Biochemist: The target is a bacterial protein with a rubrerythrin diiron-binding domain. What kind of site does it offer?

Structural biologist: A mostly helical surface mixing hydrophobic and charged side chains, plus a loop near the C-terminus. Our 91-residue minibinder meets it mainly with its third and fourth helices.

Biochemist: The target sequence is: MINVAKAPIDKLLGYAMRAEMDSDRIYTEMSNRVKNPLLIQKFRILAFEEQKHKTVLEHLFQSIYPGDTPEVPEKVDPKLLPAVIIRPTSDLVDILRQAMEAEKSAQTLYSGLAKRVEQGKKKILEYLSKVERSHYLMLRSEYAMAQQFEDYGEKDIDKVVT

The starting binder, our first parent, is: PSPEAKRLLRQVRDLFIEIEQNDNLTIDDVISLLEQIIALNEELIKTGTPNEREAYAYIAHHAELMIEMLSGSDDLELIIVTKITPQPFIQ

Backbone model:
């Protein structure tokens, strides 16, 4: 297990950047796989926000390490952040479950990083943690719908239909 | 959406663009613009479909998180985050 309280901050930021890039890719791919227009819109929003989170992390890195370039690993460390694996045969329920785990782990990582930095940088990381919590809650709502309705990703179903 | 909702959505978009492009905003200026975004989305919620209301509530909540980040601080670095984080709905 990577210890967020003690691991090098530059390495943790690199893993965070990789996680945001992976989430951007996953939500983008999901927006292309589903046919439900409201779900497409939600995945596109999530992809866009994860892309912006990477940009925020790049600014944060430069603020902490002026003149340095972050080392962004090719894969997340599974002891810190779950790898999300999407296959052509993966179903919506499984992908949403994996995405929820990734968002919850990102929330925890940002909260842990916030404890290690000074006032302004702390506020930025706390903000990112709360945004990832919002992403988790949105995905949890979609996960519940996908479990309840077999063709949820394929149908134009409004969420208040129970 | 209705023509009225489209008009309000354009106002939300224009407020985010102002935050992004106006380099002369103070922290209090950005908070004021975010408060207007929240109020517009709260108005949109009143007549939206359930999924539209969820989307509008999400944007209002995100703007509230940005205000929380900015509140009580004089650190201008935080304004830069607001310029690269918020984006109106892509449609």
């Amino acid at each position: 297990m990577i210890n967020v309280a003690k691991a090098p901050i530059d390495k943790l930021l690199g893993y965070a950047m990789r996680a945001e890039m992976d989430s951007d890719r996953i939500y983008t791919e999901m927006s292309n796989r589903v046919k439900n227009p409201l779900l497409i819109q939600k995945f596109r929003i999530l992809a866009f926000e994860e892309q912006k989170h990477k940009t925020v992390l790049e600014h944060l890195f430069q603020s902490i390490y002026p003149g340095d370039t972050p080392e962004v690993p090719e894969k997340v460390d599974p002891k810190l952040l779950p790898a999300v694996i999407i296959r052509p045969t993966s179903d919506l329920v499984d992908i949403l479950r994996q995405a929820m785990e990734a968002e919850k782990s990102a929330q925890t990582l940002y909260s842990g990083l916030a404890k290690r930095v000074e006032q302004g940088k702390k506020k930025i990381l706390e903000y990112l943690s709360k945004v990832e919590r919002s992403h988790y809650l949105m995905l949890r709502s979609e996960y519940a719908m996908a479990q309840q309705f077999e063709d949820y990703g394929e149908k134009d179903i409004d969420k208040v239909v129970t | 959406p209705s023509p009225e909702a489209k008009r309000l959505l354009r106002q939300v978009r224009d407020l985010f663009i102002e935050i992004e492009q106006n380099d002369n905003l103070t922290i209090d200026d950005v908070i004021s613009l975010l408060e207007q975004i929240i109020a517009l989305n709260e108005e949109l919620i009143k007549t939206g479909t359930p999924n539209e209301r969820e989307a509008y509530a999400y944007i209002a909540h995100h703007a509230e998180l940005m205000i929380e980040m900015l509140s009580g601080s004089d650190d201008l670095e935080l304004i830069i985050v607001t310029k690269i984080t918020p984006q109106p709905f892509i449609q």

Structural biologist: All the structures here are computed, and each mutation's effect is inferred from the predicted interface, not measured.

Biochemist: Which direction does predicted binding move with Y58F/I80V in the binder?

Structural biologist: Nowhere; it stays about flat, so the parent stays. In helix 3, Tyr58 hydrogen-bonds to the target's Glu49 and His135. Phe58 cannot, but still lies against them and Met138, suggesting the ring matters more than the hydroxyl. In helix 4, Val80 rests on target His59, which Ile80 only grazes.

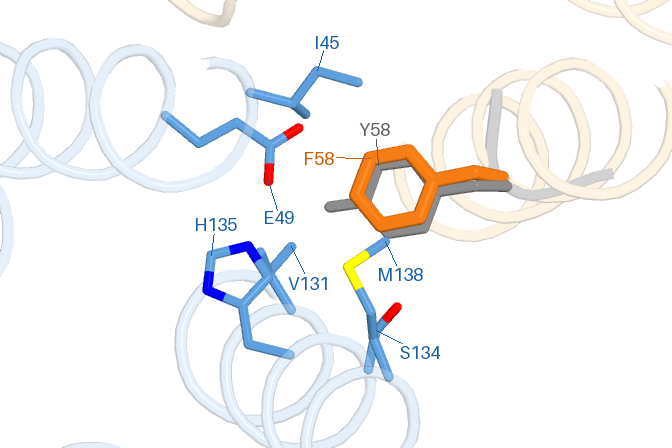
Y58F, old side chain gray and new orange, with target residues including Glu49, His135 and Met138 in blue. Dashes in these pictures mark polar contacts in a single prediction; the discussion ignores those that don't recur across predictions.

Biochemist: Is E68D/M69F likely to strengthen binding?

Structural biologist: No, it probably weakens it. In helix 3, the shorter Asp68 keeps the salt bridge to target Lys130 but no longer lies along it. Phe69 covers the target's Lys123, Ile124 and Tyr127 as methionine does, but binder Leu78 loses target Gly120 and Lys123, perhaps crowded by the ring.

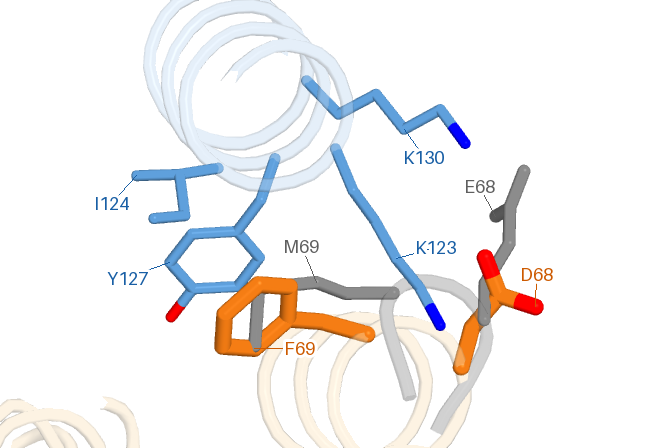
E68D/M69F with target Lys123, Ile124, Tyr127 and Lys130.

Biochemist: Will S71P/I84T let the binder engage the target more strongly?

Structural biologist: No, less strongly, by prediction. Pro71, in a loop, keeps the backbone hydrogen bond to target Lys123. On helix 4, Thr84 retains target Val56 but trades Thr55 for Lys52. A less hydrophobic side chain may suit this patch poorly, though proline could also strain the loop.

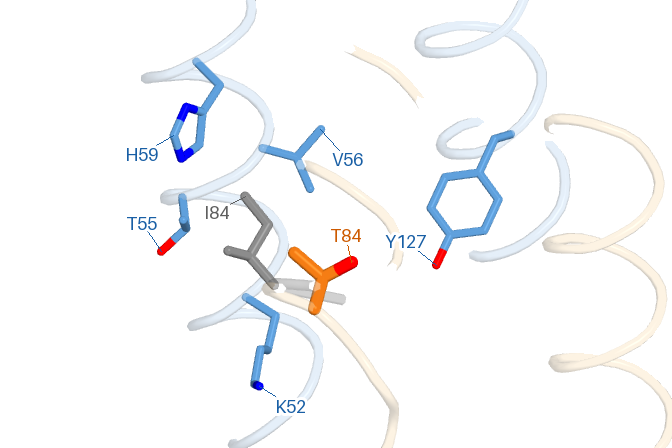
I84T with target Lys52, Thr55 and Val56.

Biochemist: Does the binder bind the target better with H61Q/E68Q?

Structural biologist: No, it is predicted to be far worse, with no reliable placement on the target. The parent's His61 only brushes target Ser134, while Glu68 pairs with target Lys130. Neutral glutamine cannot form that salt bridge, a plausible but unproven cause.

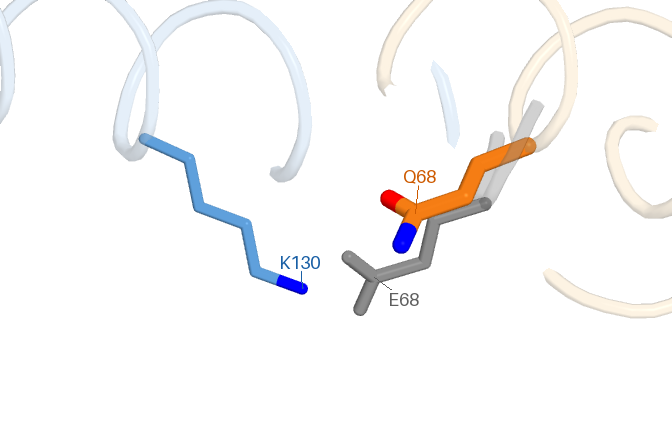
E68Q near target Lys130, with the mutant laid onto the parent's pose.

Biochemist: Which way does the prediction move with H62R/L76K?

Structural biologist: Upward, and this mutant becomes the parent. On helix 3, His62 hydrogen-bonds to the target's Glu49 and Tyr127. Arg62 keeps the bond to Tyr127 and forms a salt bridge with Glu49, as suits a long, positive side chain. Position 76 has no consistent target contact either way, so arginine is the likelier contributor, though it isn't tested alone.

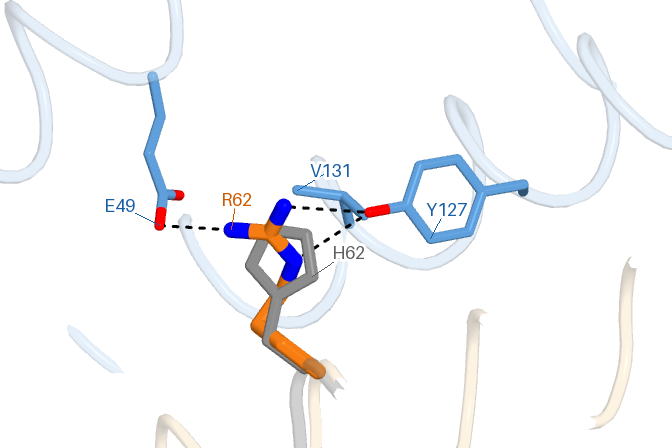
H62R with target Glu49, Tyr127 and Val131.

Biochemist: Is Y58L/V81M likely to strengthen binding?

Structural biologist: No, it probably weakens it greatly. Leu58 keeps target Met138 but loses Glu49 and His135, which an aromatic ring reaches. On helix 4, Met81 holds the target's Val56 and Ile124 but loses Tyr127. Both sides remain hydrophobic, so shape may be the trouble.

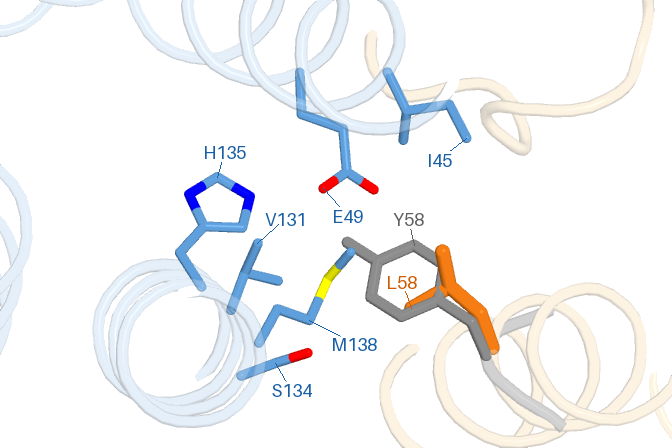
Y58L with target Glu49, His135 and Met138.

Biochemist: Will E68W/L78K/Q87F/F89A give stronger engagement?

Structural biologist: No, far weaker in the model. Trp68 spreads across the target's Lys123, Glu126, Tyr127 and Lys130, but forfeits the salt bridge. Lys78 hardly reaches the target's Gly120 and Ile124, where leucine nestles, and may be repelled by Lys123. Ala89 lets go of target Ile45, and Phe87, like glutamine, merely skims target Phe48.

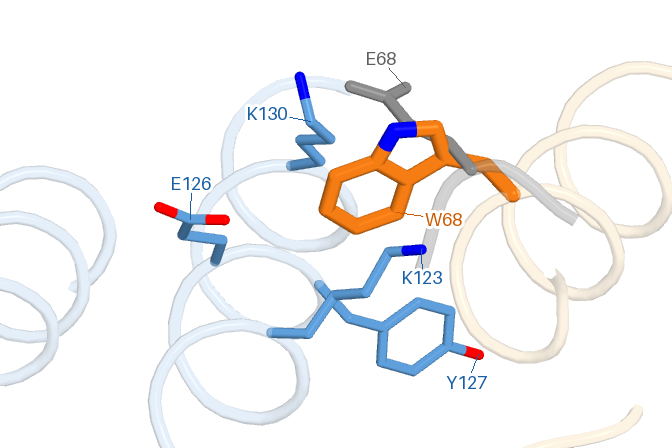
E68W with target Lys123, Glu126, Tyr127 and Lys130.

Biochemist: Does it bind better with H61W/L78F?

Structural biologist: No, the prediction is far worse. Trp61 now leans on target Ser134, and Phe78 keeps leucine's partners. Nearby, binder Leu65, Met69 and Ser73 lose target Val131, Ile124 and Lys123, respectively. The bulkier rings may disturb their neighbors, but the contacts hardly explain so large a drop.

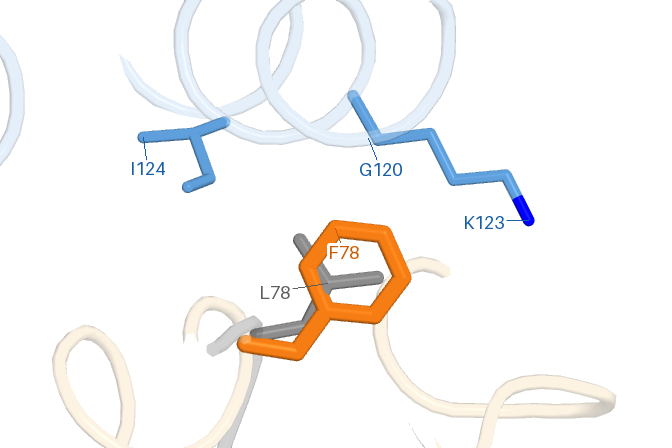
L78F with target Gly120, Lys123 and Ile124.

Biochemist: Which direction does predicted binding take with M66V/M69Y?

Structural biologist: Downward. Val66 still touches target Tyr127, and Tyr69 keeps methionine's partners, adding a backbone hydrogen bond to target Lys123. But binder Leu78 comes off the target's Gly120, Lys123 and Ile124. That echoes Phe69, suggesting a ring here competes with position 78 for room.

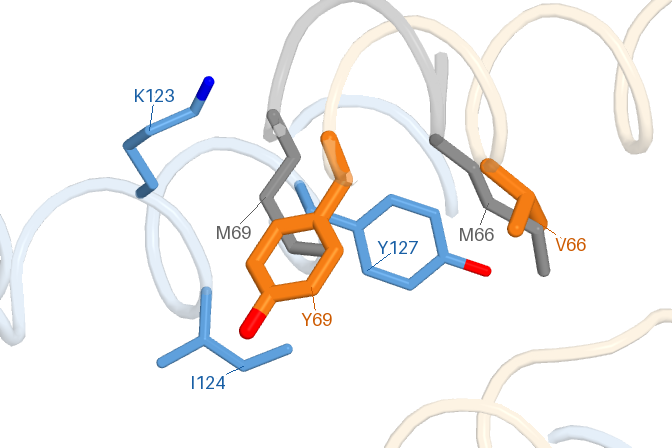
M66V/M69Y with target Lys123, Ile124 and Tyr127.

Biochemist: Is E54D/L65W likely to strengthen binding?

Structural biologist: No, it probably weakens it. On helix 3, Glu54 forms salt bridges with the target's Lys42 and Lys159; the shorter Asp54 reaches only Lys159. Trp65 adds target Ser134 to leucine's Tyr127, Lys130 and Val131. Neither that nor escaping the like charge of target Glu142 seems to compensate.

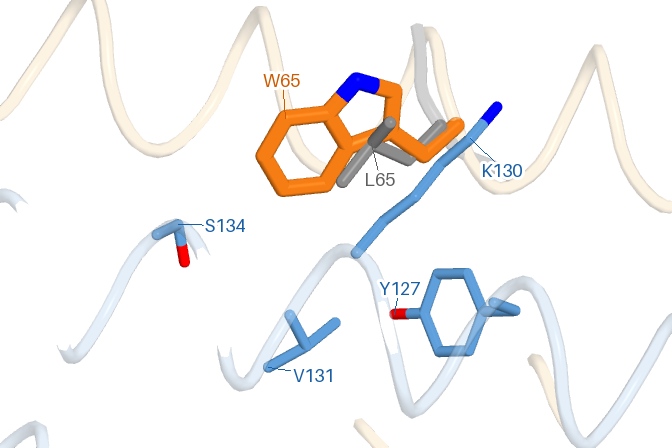
L65W with target Tyr127, Lys130, Val131 and Ser134.

Biochemist: Will Y58F/H61E/R62M/P86N let it engage more strongly?

Structural biologist: No, it is expected to engage far less strongly. The binder shifts. Phe58 and Met62 both lose target Glu49, and Asn86 gives up proline's contact with target Phe48 and Glu49. Glu61 finds a salt bridge to target Lys130. Phe58 is tolerated alongside His62, so leaving Glu49 without a polar partner at either position may be the difference.

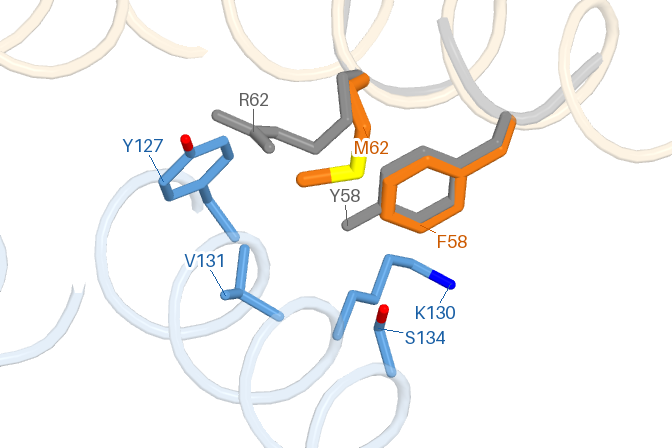
Y58F/R62M near target Tyr127, Lys130 and Ser134, with the parent laid onto the new pose.

Biochemist: Does it bind better with N51R/Y58N/V81H/I84D?

Structural biologist: No, far worse by prediction, and it docks differently. Arg51 leaves the target's Leu38 and Gln41 to pair with Glu142, close to the like-charged Lys42. Asn58 scarcely reaches target Met138, while His81 and Asp84 lose the patch around target Val56. Polar replacements probably suit these hydrophobic surfaces poorly.

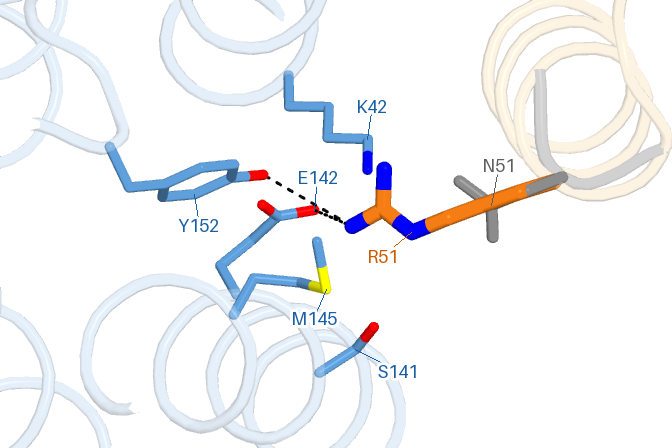
N51R near target Lys42, Glu142 and Met145, with the parent laid onto the new pose.

Biochemist: Where does predicted binding go with Y58R/M69F/S73R/I80Q?

Structural biologist: Steeply downward, in a different pose. Arg58 moves to the target's Asp151 and Asp156, Phe69 to its Ile45 and Leu46, and Arg73 to its Glu49. Gln80 loses target His59. The new salt bridges apparently cannot replace the original fit.

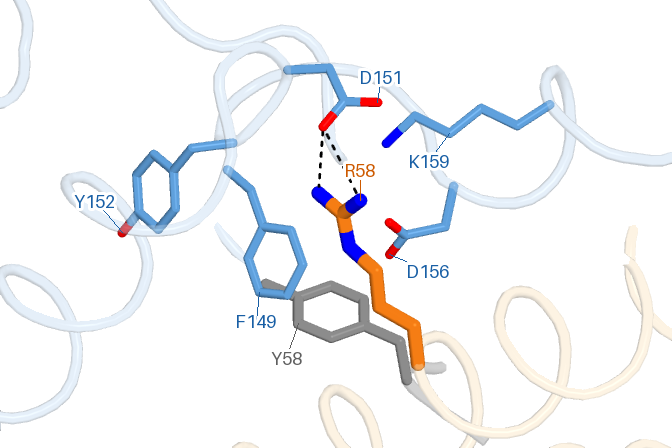
Y58R near target Phe149, Asp151 and Asp156, with the parent laid onto the new pose.

Biochemist: Is S73W/I84W likely to strengthen binding?

Structural biologist: No, it probably weakens it greatly. From the loop, Trp73 covers the target's Gly120 and Lys123, and binder Leu78 loses both. Trp84 abandons the target's Lys52, Thr55 and Val56 for Phe48. Both tryptophans may be too large for their places.

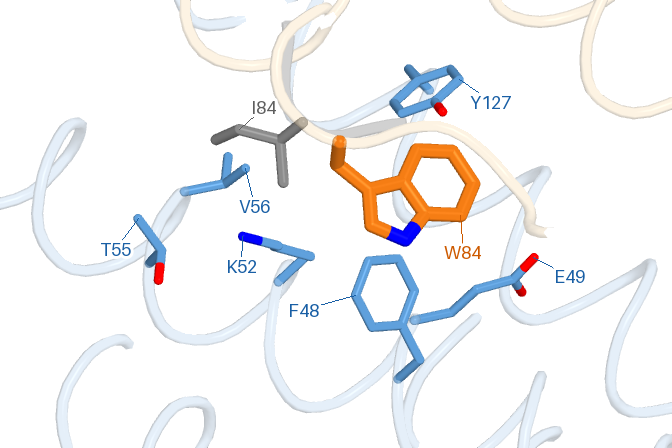
I84W with target Phe48, Lys52, Thr55 and Val56.

Biochemist: Will L65F/I84A make engagement stronger?

Structural biologist: No, weaker in the model. Phe65 keeps the target's Tyr127 and Lys130 but loses Val131. Ala84 touches only target Lys52, leaving Thr55 and Val56. With the other replacements at 84, this suggests isoleucine has about the size and hydrophobicity that patch needs.

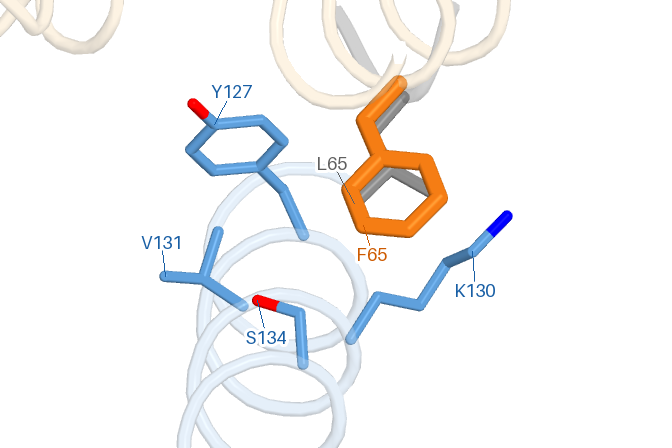
L65F with target Tyr127, Lys130 and Val131.

Biochemist: Does it bind better with R62F/E68Q/L78A/V81H?

Structural biologist: No, the prediction is far worse and settles on no trustworthy pose. The mutations remove the charges that pair with the target's Glu49 and Lys130, and shrink or polarize the side chains facing its Ile124. Their separate effects cannot be resolved.

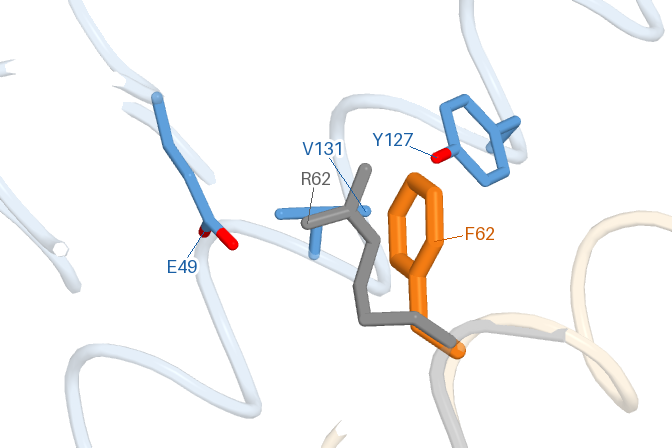
R62F near target Glu49, Tyr127 and Val131, with the mutant laid onto the parent's pose.

Biochemist: Which direction does predicted binding move with H61D/L65N/L78H/P86V?

Structural biologist: Upward, making this the parent. His78 keeps leucine's contacts with the target's Gly120, Lys123 and Ile124, and adds a hydrogen bond to the Gly120 backbone, which phenylalanine cannot offer. Asn65 keeps target Tyr127 and Lys130 but loses Val131, Asp61 still only grazes target Ser134, and Val86 loses proline's contacts. Binder Asn51, Glu54 and Thr85 gain hydrogen bonds to target Lys42, Ser141 and Tyr127, respectively. Added polar bonding may explain the gain, but no mutation is isolated.

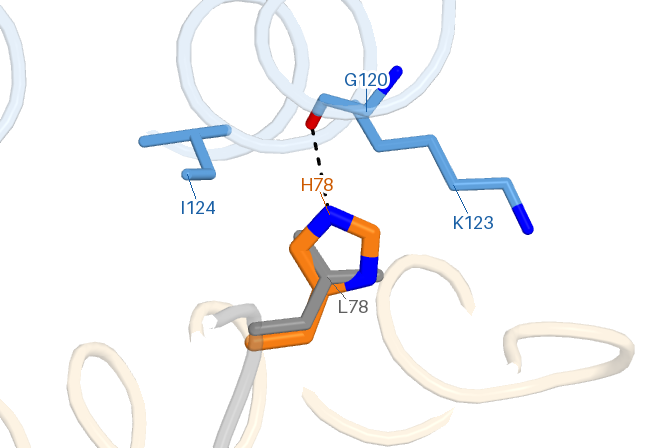
L78H with target Gly120, Lys123 and Ile124.

Biochemist: Which design comes out best overall?

Structural biologist: That last mutant, carrying H61D/H62R/L65N/L76K/L78H/P86V. It is predicted to bind far better than the start, with a confidently modelled interface.

Its sequence is: PSPEAKRLLRQVRDLFIEIEQNDNLTIDDVISLLEQIIALNEELIKTGTPNEREAYAYIADRAENMIEMLSGSDDKEHIIVTKITVQPFIQ

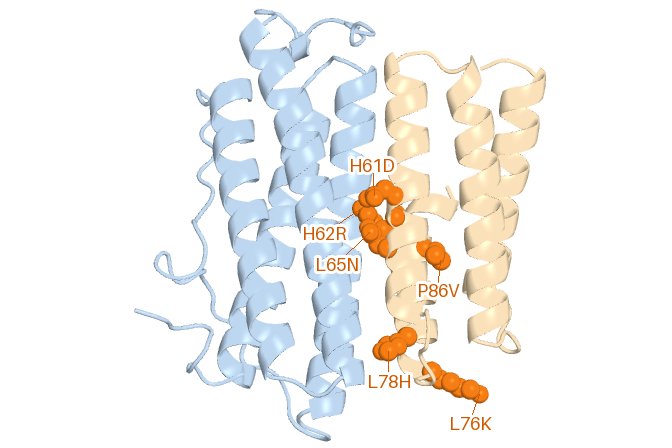
The final complex, target pale blue and binder pale orange, with side chains that differ from the start as orange spheres.

Biochemist: So what does this target want from a binder?

Structural biologist: On binder helix 3, the predictions favor an aromatic ring at 58 against the target's His135 and Met138, and arginine at 62 paired with its Glu49. They favor long acidic side chains on either side: Glu54 for the target's Lys42 and Lys159, and Glu68 for its Lys130. Flexible Met69 suits the surface of target Ile124 and Tyr127.

On helix 4, they favor compact, branched Val81 and Ile84 around target Val56, and a residue at 78 that fits against target Ile124 while bonding to the Gly120 backbone, as histidine does.

They disfavor losing the ring at 58 or the charge at 68, adding rings at 65 or 69, and putting tiny, polar or oversized residues at 84. Extra bulk often comes with neighbors losing their hold. Since every mutant combines changes, these remain inferred preferences.